The target was a STAS/SEC14 domain-containing protein from a Cyclobacteriaceae bacterium.

Target sequence: MIIYKDKISTIEYDHVSQNITYSERGIANKELLLSQLRSVMEFSKTQTISSVIADFRNMRGSFKSIFDFLNEIYYPTLKSRGLICNAIVVSDDIINNHLANLLLEDLKKQGIDAATFGNTRAATKWVHTCKEVAQNKKIFTTN

Starting minibinder sequence: LEDDIQQIIENAKLYAEVAAQPGTRHNQAVLAAIERAIAQFTEELIDDIIDFLNGGGHHHRRRR

The predicted pose of the binder on its target:
Amino acid sequence: MIIYKDKISTIEYDHVSQNITYSERGIANKELLLSQLRSVMEFSKTQTISSVIADFRNMRGSFKSIFDFLNEIYYPTLKSRGLICNAIVVSDDIINNHLANLLLEDLKKQGIDAATFGNTRAATKWVHTCKEVAQNKKIFTTN
Amino acid sequence: LEDDIQQIIENAKLYAEVAAQPGTRHNQAVLAAIERAIAQFTEELIDDIIDFLNGGGHHHRRRR
Repeated sequence: MIIYKDKISTIEYDHVSQNITYSERGIANKELLLSQLRSVMEFSKTQTISSVIADFRNMRGSFKSIFDFLNEIYYPTLKSRGLICNAIVVSDDIINNHLANLLLEDLKKQGIDAATFGNTRAATKWVHTCKEVAQNKKIFTTN
Repeated sequence: LEDDIQQIIENAKLYAEVAAQPGTRHNQAVLAAIERAIAQFTEELIDDIIDFLNGGGHHHRRRR
């Protein structure tokens, strides 16, 4: 189900897996990227999001300008609402890999399991496994 | 147009941030990639301006 779309992104939610996928394209734009993040935050008020796959393979340019919002507002909000696992999909582009690695460290500091991948298939498998481990641990601790 | 200008500015800022870090081989590779990105966005911006000035609408899309 598409929950948001603009000229540089399509954002989809799968209610079965409770996963959000960002499919980014074109030239990174701060205002559009912030609108995407705010739309997912608004959606998370009524729908559980336990995982995110952010695919930057087809995006050109730097998205560093949204990092403060990501770390100060977006990630803490989604973590408080059930986010467990965040996969980042990148090409071999040096800038995108550099930025993805910075985000990876920030996500881990906030207690969100994070990893990078070269394709969405690998990311989807990892997200599934990552959530199963976390959910099995949760079941044992709540009993 | 606006996206190119924003990206030139953002990549210049990112360059300054990485240049302030230790000069590792990784950081040097990142700086070189940023320089190439700035050049590409600058070329695209200039090409769009030239096309606009030369005839407005004769060239609507390009890979340059």

Every structure and every effect on binding here was computed, not measured, and reflects how a structure prediction model judged the interface.

## Step 1: Position 10

We begin on the binder's first helix, with arginine in place of Glu10. This variant was predicted to bind far worse. The glutamate had rested against the target's Ser65 and hydrogen-bonded to it, whereas with arginine the model could not place the binder reliably. A positive charge may have been unwelcome so near the target's Lys64. The starting design remained the parent sequence.

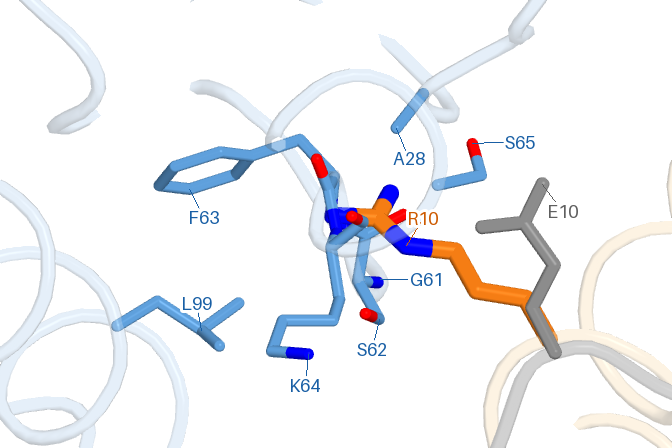
Arginine (orange) in place of Glu10 (gray), overlaid on the earlier pose, near the target's Ser62, Lys64 and Ser65 (blue). Here and below, any dashes link polar atoms that lie close in one sampled model; only those that persist from model to model count as bonds in the text.

## Step 2: Positions 7, 10, 34 and 37

Next came valine in place of Gln7, phenylalanine in place of Glu10, valine in place of Ile34 and leucine in place of Ala37. Together they were predicted to impair binding severely. Gln7 had lain against the target's Ile27 and Gly61, hydrogen-bonding to the backbone of Ala28 and Ser62. On the binder's second helix, Ile34 had pressed on the target's Ile95, which Ala37 only grazed. The new side chains at 7 and 10 could not supply the old hydrogen bonds, but no dependable pose emerged to single out a cause.

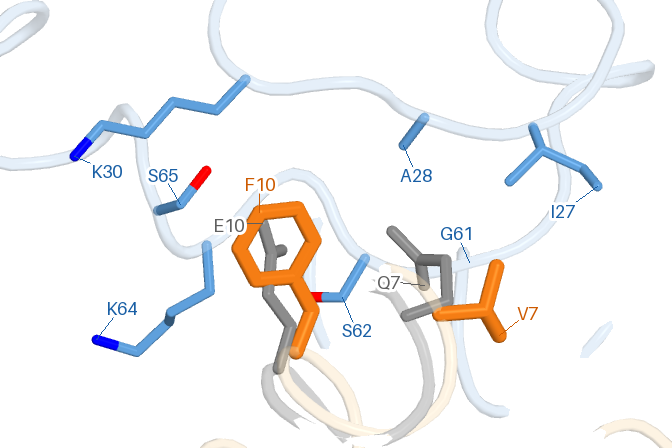
Phenylalanine at binder position 10 and valine at 7, with the target's Ile27, Ala28, Ser62 and Ser65.

## Step 3: Positions 3 and 37

With methionine in place of Asp3 and leucine in place of Ala37, the binder was much less likely to bind, by the model. Asp3 had formed a salt bridge with the target's Lys7, hydrogen-bonded to Asn29 and leaned on Ile27. Methionine lacks the charge for that bridge, although the bulkier leucine could equally have been responsible. The variant's placement was too uncertain to tell.

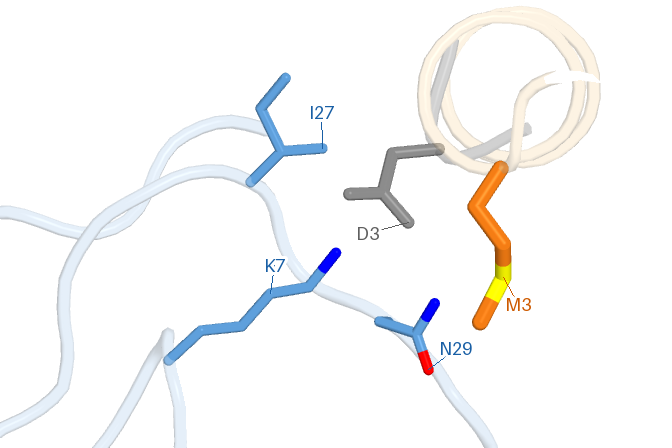
Methionine in place of Asp3, overlaid on the earlier pose, beside the target's Lys7, Ile27 and Asn29.

## Step 4: Positions 7 and 14

Asparagine in place of Gln7, paired with arginine in place of Leu14, gave a far poorer predicted binder. Asparagine kept the amide but shortened its reach, while arginine put a charge where leucine had made hydrophobic contact with the target's Leu99. Either might explain why the model settled on no clear binding position.

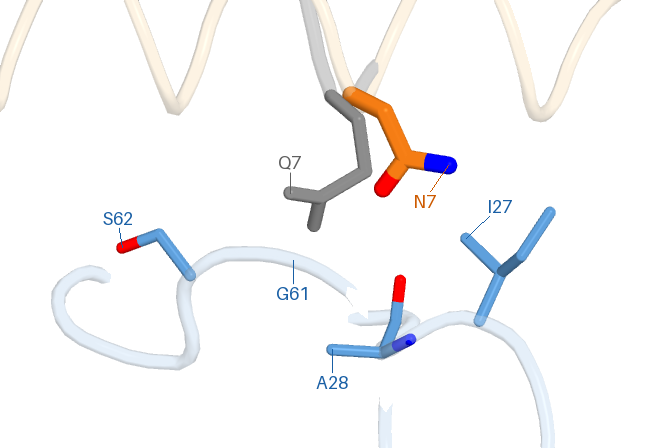
Asparagine in place of Gln7, overlaid on the earlier pose, with the target's Ile27, Ala28, Gly61 and Ser62.

## Step 5: Positions 7 and 30

Here we had leucine in place of Gln7 and asparagine in place of Val30. Predicted binding was much weaker, and the pose was unreliable. Branched leucine may have fitted poorly in the glutamine's space. Alternatively, polar asparagine may have been a poor substitute for Val30, which had nestled against the target's Ile94 and His98. The parent sequence was still the starting design.

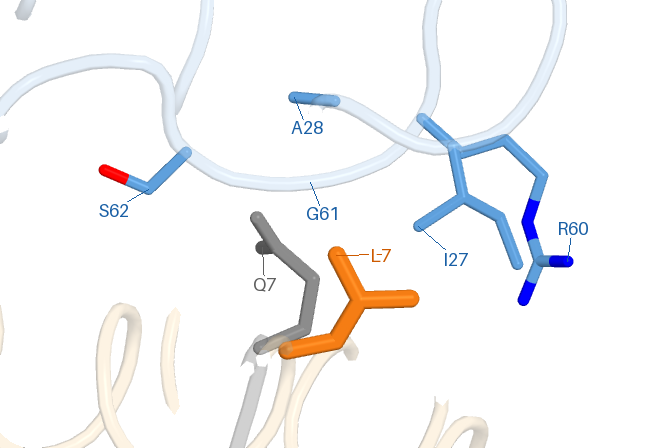
Leucine in place of Gln7, among the target's Ile27, Ala28, Gly61 and Ser62.

## Step 6: Position 4

This step put leucine in place of Asp4, and the design was predicted to bind better. Both side chains only brushed the target's Ile27, so no new contact accounted for the gain. Plausibly, leucine made a more suitable neighbour for isoleucine than a charged group did, or its preference for helices steadied the binder. This became the parent sequence.

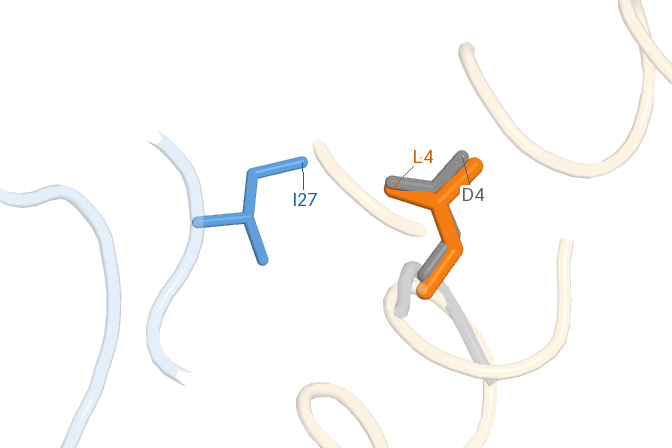
Leucine in place of Asp4, next to the target's Ile27.

## Step 7: Positions 11 and 29

Leucine in place of Asn11 and lysine in place of Ala29 were together predicted to improve binding. Before and after, position 11 sat just within reach of the target's Ser62 and Ile95, and position 29 skimmed Ile94. What changed was the binder's Gln7, which now fitted more closely against the target's Ile27 and Ser62. The benefit may therefore have been indirect, and neither swap could take sole credit. Both were carried forward.

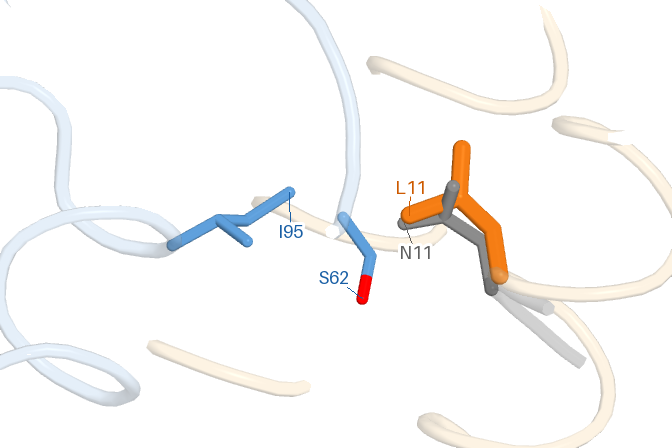
Leucine in place of Asn11, near the target's Ser62 and Ile95.

## Step 8: Positions 4 and 33

Then came glutamine in place of Leu4 and leucine in place of Ala33, a pair predicted to bind far more weakly. Leu4 had by now settled against the target's Ile27, and glutamine kept that contact. Leucine at 33, like alanine, met the target's Ile94 and Ile95. Yet the binder's Gln7 lost its close fit with the target's Ser62. Perhaps the larger residue at 33 shifted the helices, or position 4 needed to stay hydrophobic. Both swaps were dropped.

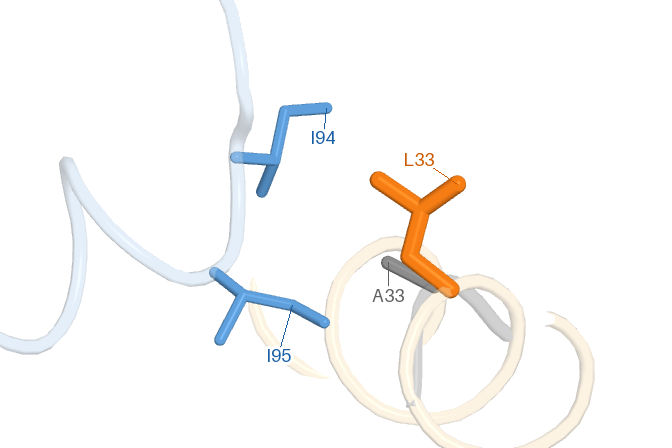
Leucine in place of Ala33, facing the target's Ile94 and Ile95.

## Step 9: Positions 1, 28, 43 and 48

This step combined methionine in place of Leu1, arginine in place of Gln28, lysine in place of Glu43 and glutamate in place of Asp48. The result was a better predicted binder. None of these residues, at the binder's tip or along its second helix, touched the target consistently before or after, so the contacts offered no explanation. All four swaps entered the parent sequence.

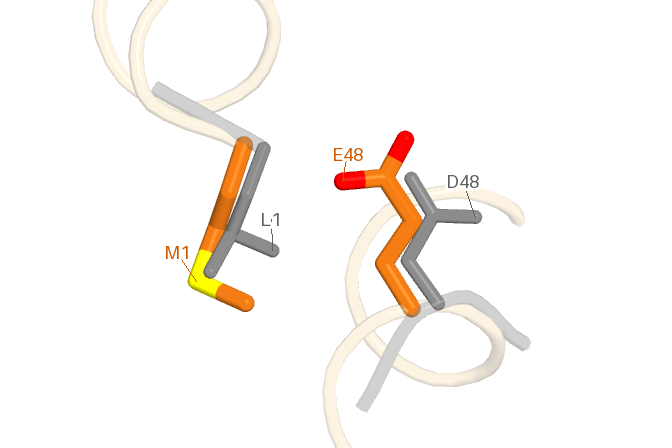
Methionine in place of Leu1 and glutamate in place of Asp48, with no target residue close enough to show.

## Step 10: Positions 14 and 30

With serine in place of Leu14 and arginine in place of Val30, predicted binding fell sharply. Serine gave up the target's Leu99 and only grazed Lys64. Arginine stayed against the target's His98 and hydrogen-bonded to it, but lost Ile94. The binder's first helix also rearranged its contacts: Gln7 slipped off the target's Ile27, and Glu10 moved its hydrogen bond from Ser65 to Ser62. New polar contacts apparently could not make up for lost hydrophobic ones, and the parent sequence stood.

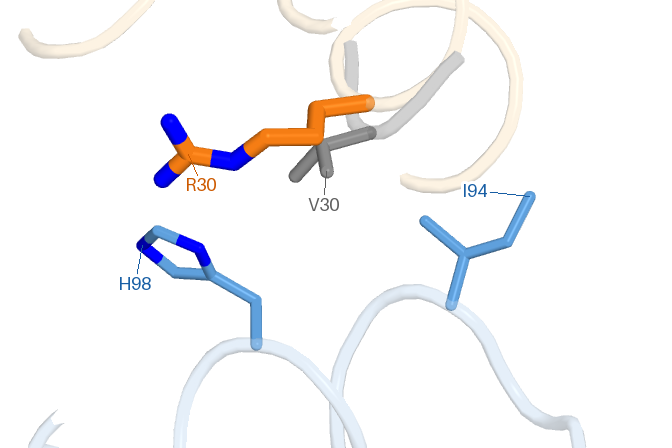
Arginine in place of Val30, with the target's Ile94 and His98.

## Step 11: Positions 6 and 36

Glutamate in place of Gln6 and lysine in place of Arg36 left predicted binding about the same. Gln6 had hydrogen-bonded to the target's Glu31 and the backbone of Lys30, and Arg36 had brushed Ile94. Neither replacement held a lasting contact. The binder's Glu10 picked up hydrogen bonds to the target's Ser62 and the backbone of Lys64, so either these compensated or the lost bonds had mattered little. Neither swap was kept.

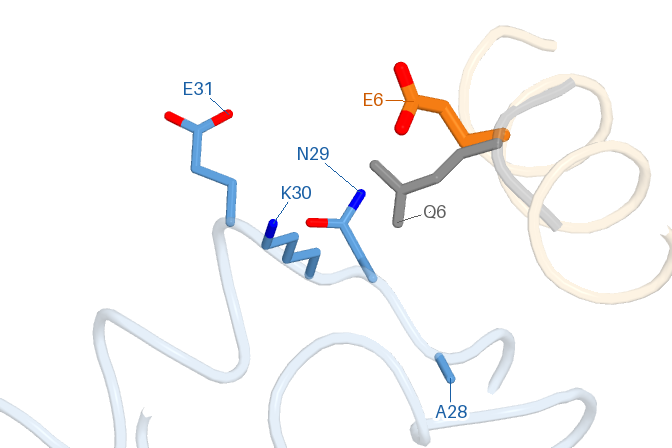
Glutamate in place of Gln6, near the target's Asn29, Lys30 and Glu31.

## Step 12: Positions 17, 34, 36 and 41

Now we had serine in place of Glu17, lysine in place of Ile34, leucine in place of Arg36 and leucine in place of Phe41. The model rated this variant far less likely to bind and could not dock it convincingly. Glu17 had formed a salt bridge with the target's Lys64, Ile34 had covered Ile95, and Phe41 had spread across Ile27, Arg60 and Gly61. Removing a charge pair, setting lysine against a hydrophobic residue and losing the ring could each have contributed. The set was discarded.

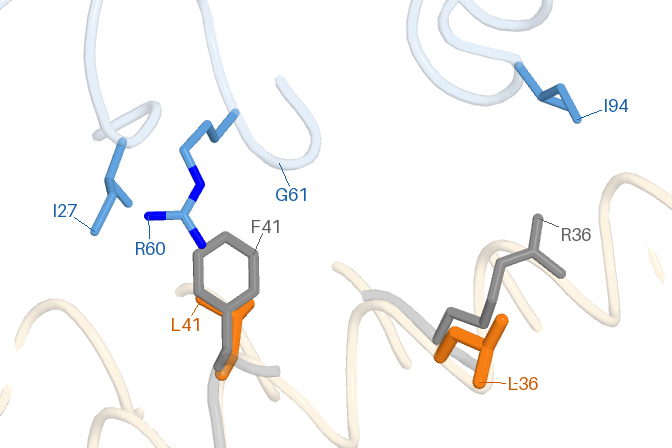
Leucines in place of Phe41 and Arg36, overlaid on the earlier pose, with the target's Ile27, Arg60, Gly61 and Ile94.

## Step 13: Position 7

Methionine in place of Gln7, on its own, was predicted to bind about as well as the parent sequence. It gave up the hydrogen bonds to the target's backbone but lay snugly along Ile27, Ala28, Gly61 and Ser62. The binder's Gln6 lost its hydrogen bonds too. This suggested that a long, unbranched, neutral side chain could serve at position 7 through shape alone. Glutamine was retained.

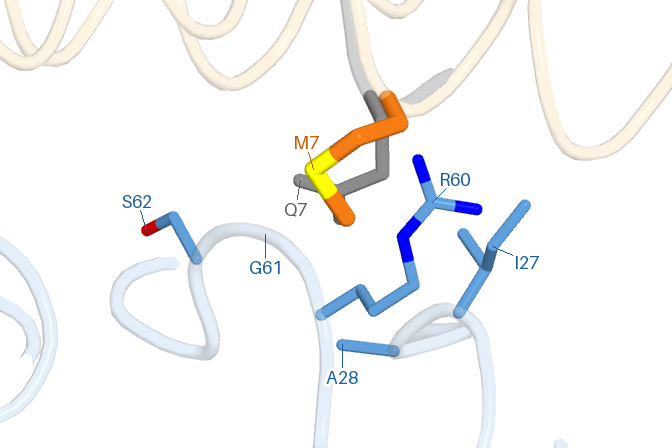
Methionine in place of Gln7, with the target's Ile27, Ala28, Gly61 and Ser62.

## Step 14: Positions 6, 7, 14 and 17

Asparagines in place of Gln6 and Gln7, methionine in place of Leu14 and alanine in place of Glu17 made a poorer predicted binder. Asn7 kept the hydrogen bonds to the target's backbone but lost the close packing, the reverse of methionine's trade there. Asn6 and Ala17 held no regular contact, which cost the salt bridge to the target's Lys64. The binder's Leu4 and Glu10 also let go of the target's Ile27 and Ser65, respectively. Met14 spread over the target's Ile95, His98 and Leu99, and the binder's Leu11 reached Ile95, but this was seemingly too little in return. The parent sequence stayed.

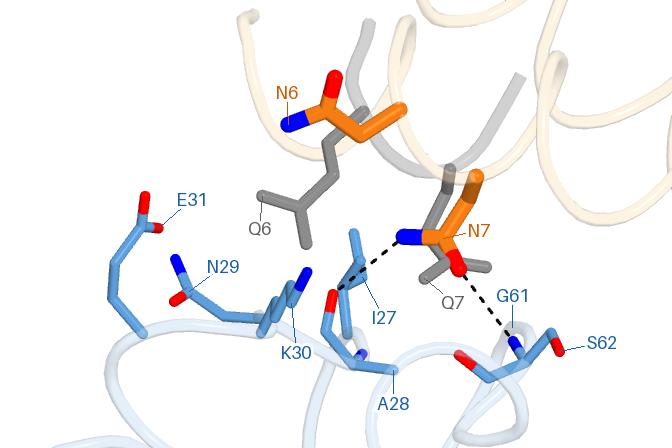
Asparagines at binder positions 6 and 7, with the target's Ile27, Ala28, Lys30, Glu31 and Ser62.

## Step 15: Positions 18, 33, 41 and 44

Here the swaps were threonine in place of Val18, glutamate in place of Ala33, alanine in place of Phe41 and leucine in place of Glu44. They were predicted to impair binding greatly. Threonine loosened valine's contact with the target's His98. Glu33 still met the target's Ile94 and Ile95, but brought its negative charge close to Asp93. Ala41 lost the ring's contacts, and Leu44 lost the salt bridge to the target's Arg60. Any of these could have hurt, and none was kept.

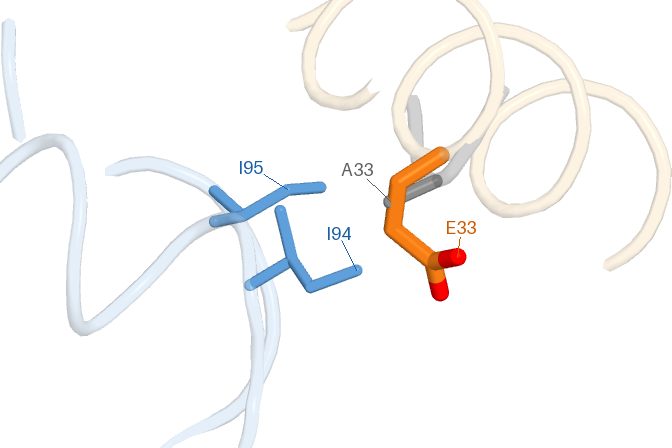
Glutamate in place of Ala33, against the target's Ile94 and Ile95.

## Step 16: Positions 4, 7, 33 and 44

Isoleucine in place of Leu4, glutamate in place of Gln7, tyrosine in place of Ala33 and valine in place of Glu44 gave a design predicted to bind far worse, with no trustworthy pose. Glutamate cannot donate hydrogen bonds to the target's backbone as glutamine can, tyrosine may have crowded its Ile94 and Ile95, and valine could not form a salt bridge with its Arg60. Isoleucine's effect could not be separated, and the parent sequence held.

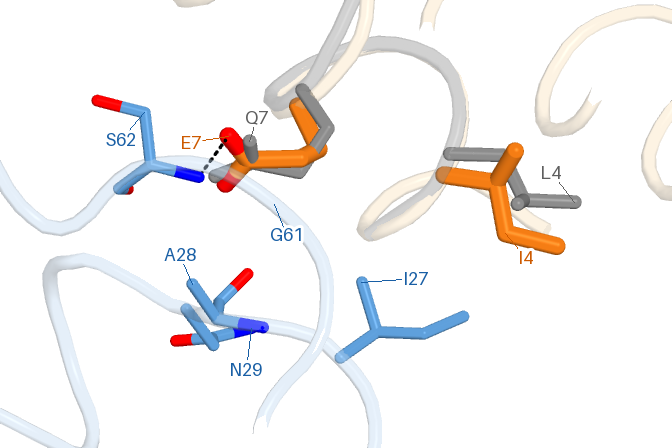
Glutamate at binder position 7 and isoleucine at 4, with the target's Ile27, Ala28, Gly61 and Ser62.

## Step 17: Position 6

Glutamate in place of Gln6, this time alone, made no real difference to predicted binding. The hydrogen bonds to the target's Lys30 and Glu31 gave way to a glancing touch on Asn29, suggesting that they had been dispensable. The swap was not adopted.

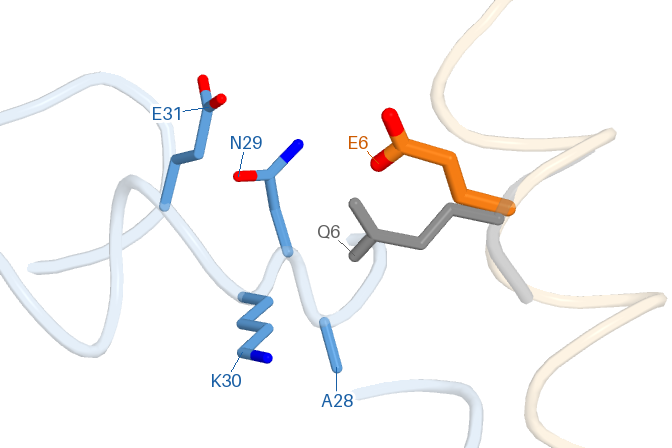
Glutamate in place of Gln6, beside the target's Ala28, Asn29, Lys30 and Glu31.

## What the target wanted

The best design came from step 9 and carried Met1, Leu4, Leu11, Arg28, Lys29, Lys43 and Glu48. It was predicted to bind far better than the start, with a confidently modelled interface.

Final sequence: MEDLIQQIIELAKLYAEVAAQPGTRHNRKVLAAIERAIAQFTKELIDEIIDFLNGGGHHHRRRR

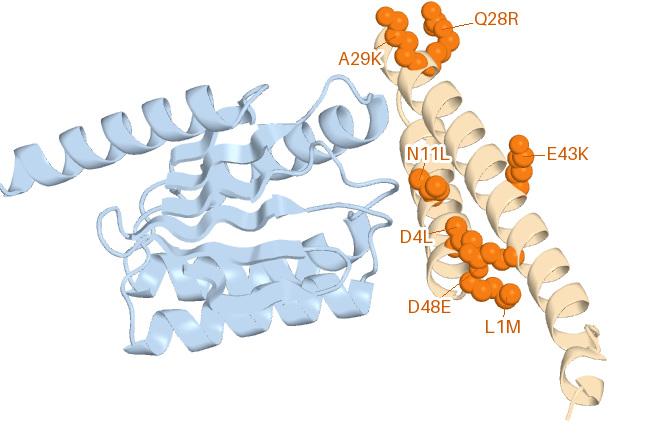
The final complex, with the target in pale blue, the binder in pale orange and side chains that differ from the start as orange spheres.

The predictions favored keeping the original core and refining its surroundings, though most positions were tested only in combination. Against the target's Ile94, Ile95, His98 and Leu99, they favored hydrophobic residues at binder positions 14, 18, 30 and 34, with a small alanine at 33. Around the target's Ile27 and Gly61, they favored the binder's Leu4, the Phe41 ring, and glutamine or methionine at 7.

The favored designs also kept the binder's acids: Asp3, Glu17 and Glu44 paired with the target's Lys7, Lys64 and Arg60, respectively, and Glu10 hydrogen-bonded to Ser65. Binder position 6 appeared more forgiving.

By the model, the clearest thing to avoid was arginine at binder position 10. Variants also fared poorly in prediction when they removed those acids, put polar residues against the hydrophobic patch, enlarged position 33, or gave position 7 a short, branched or charged side chain.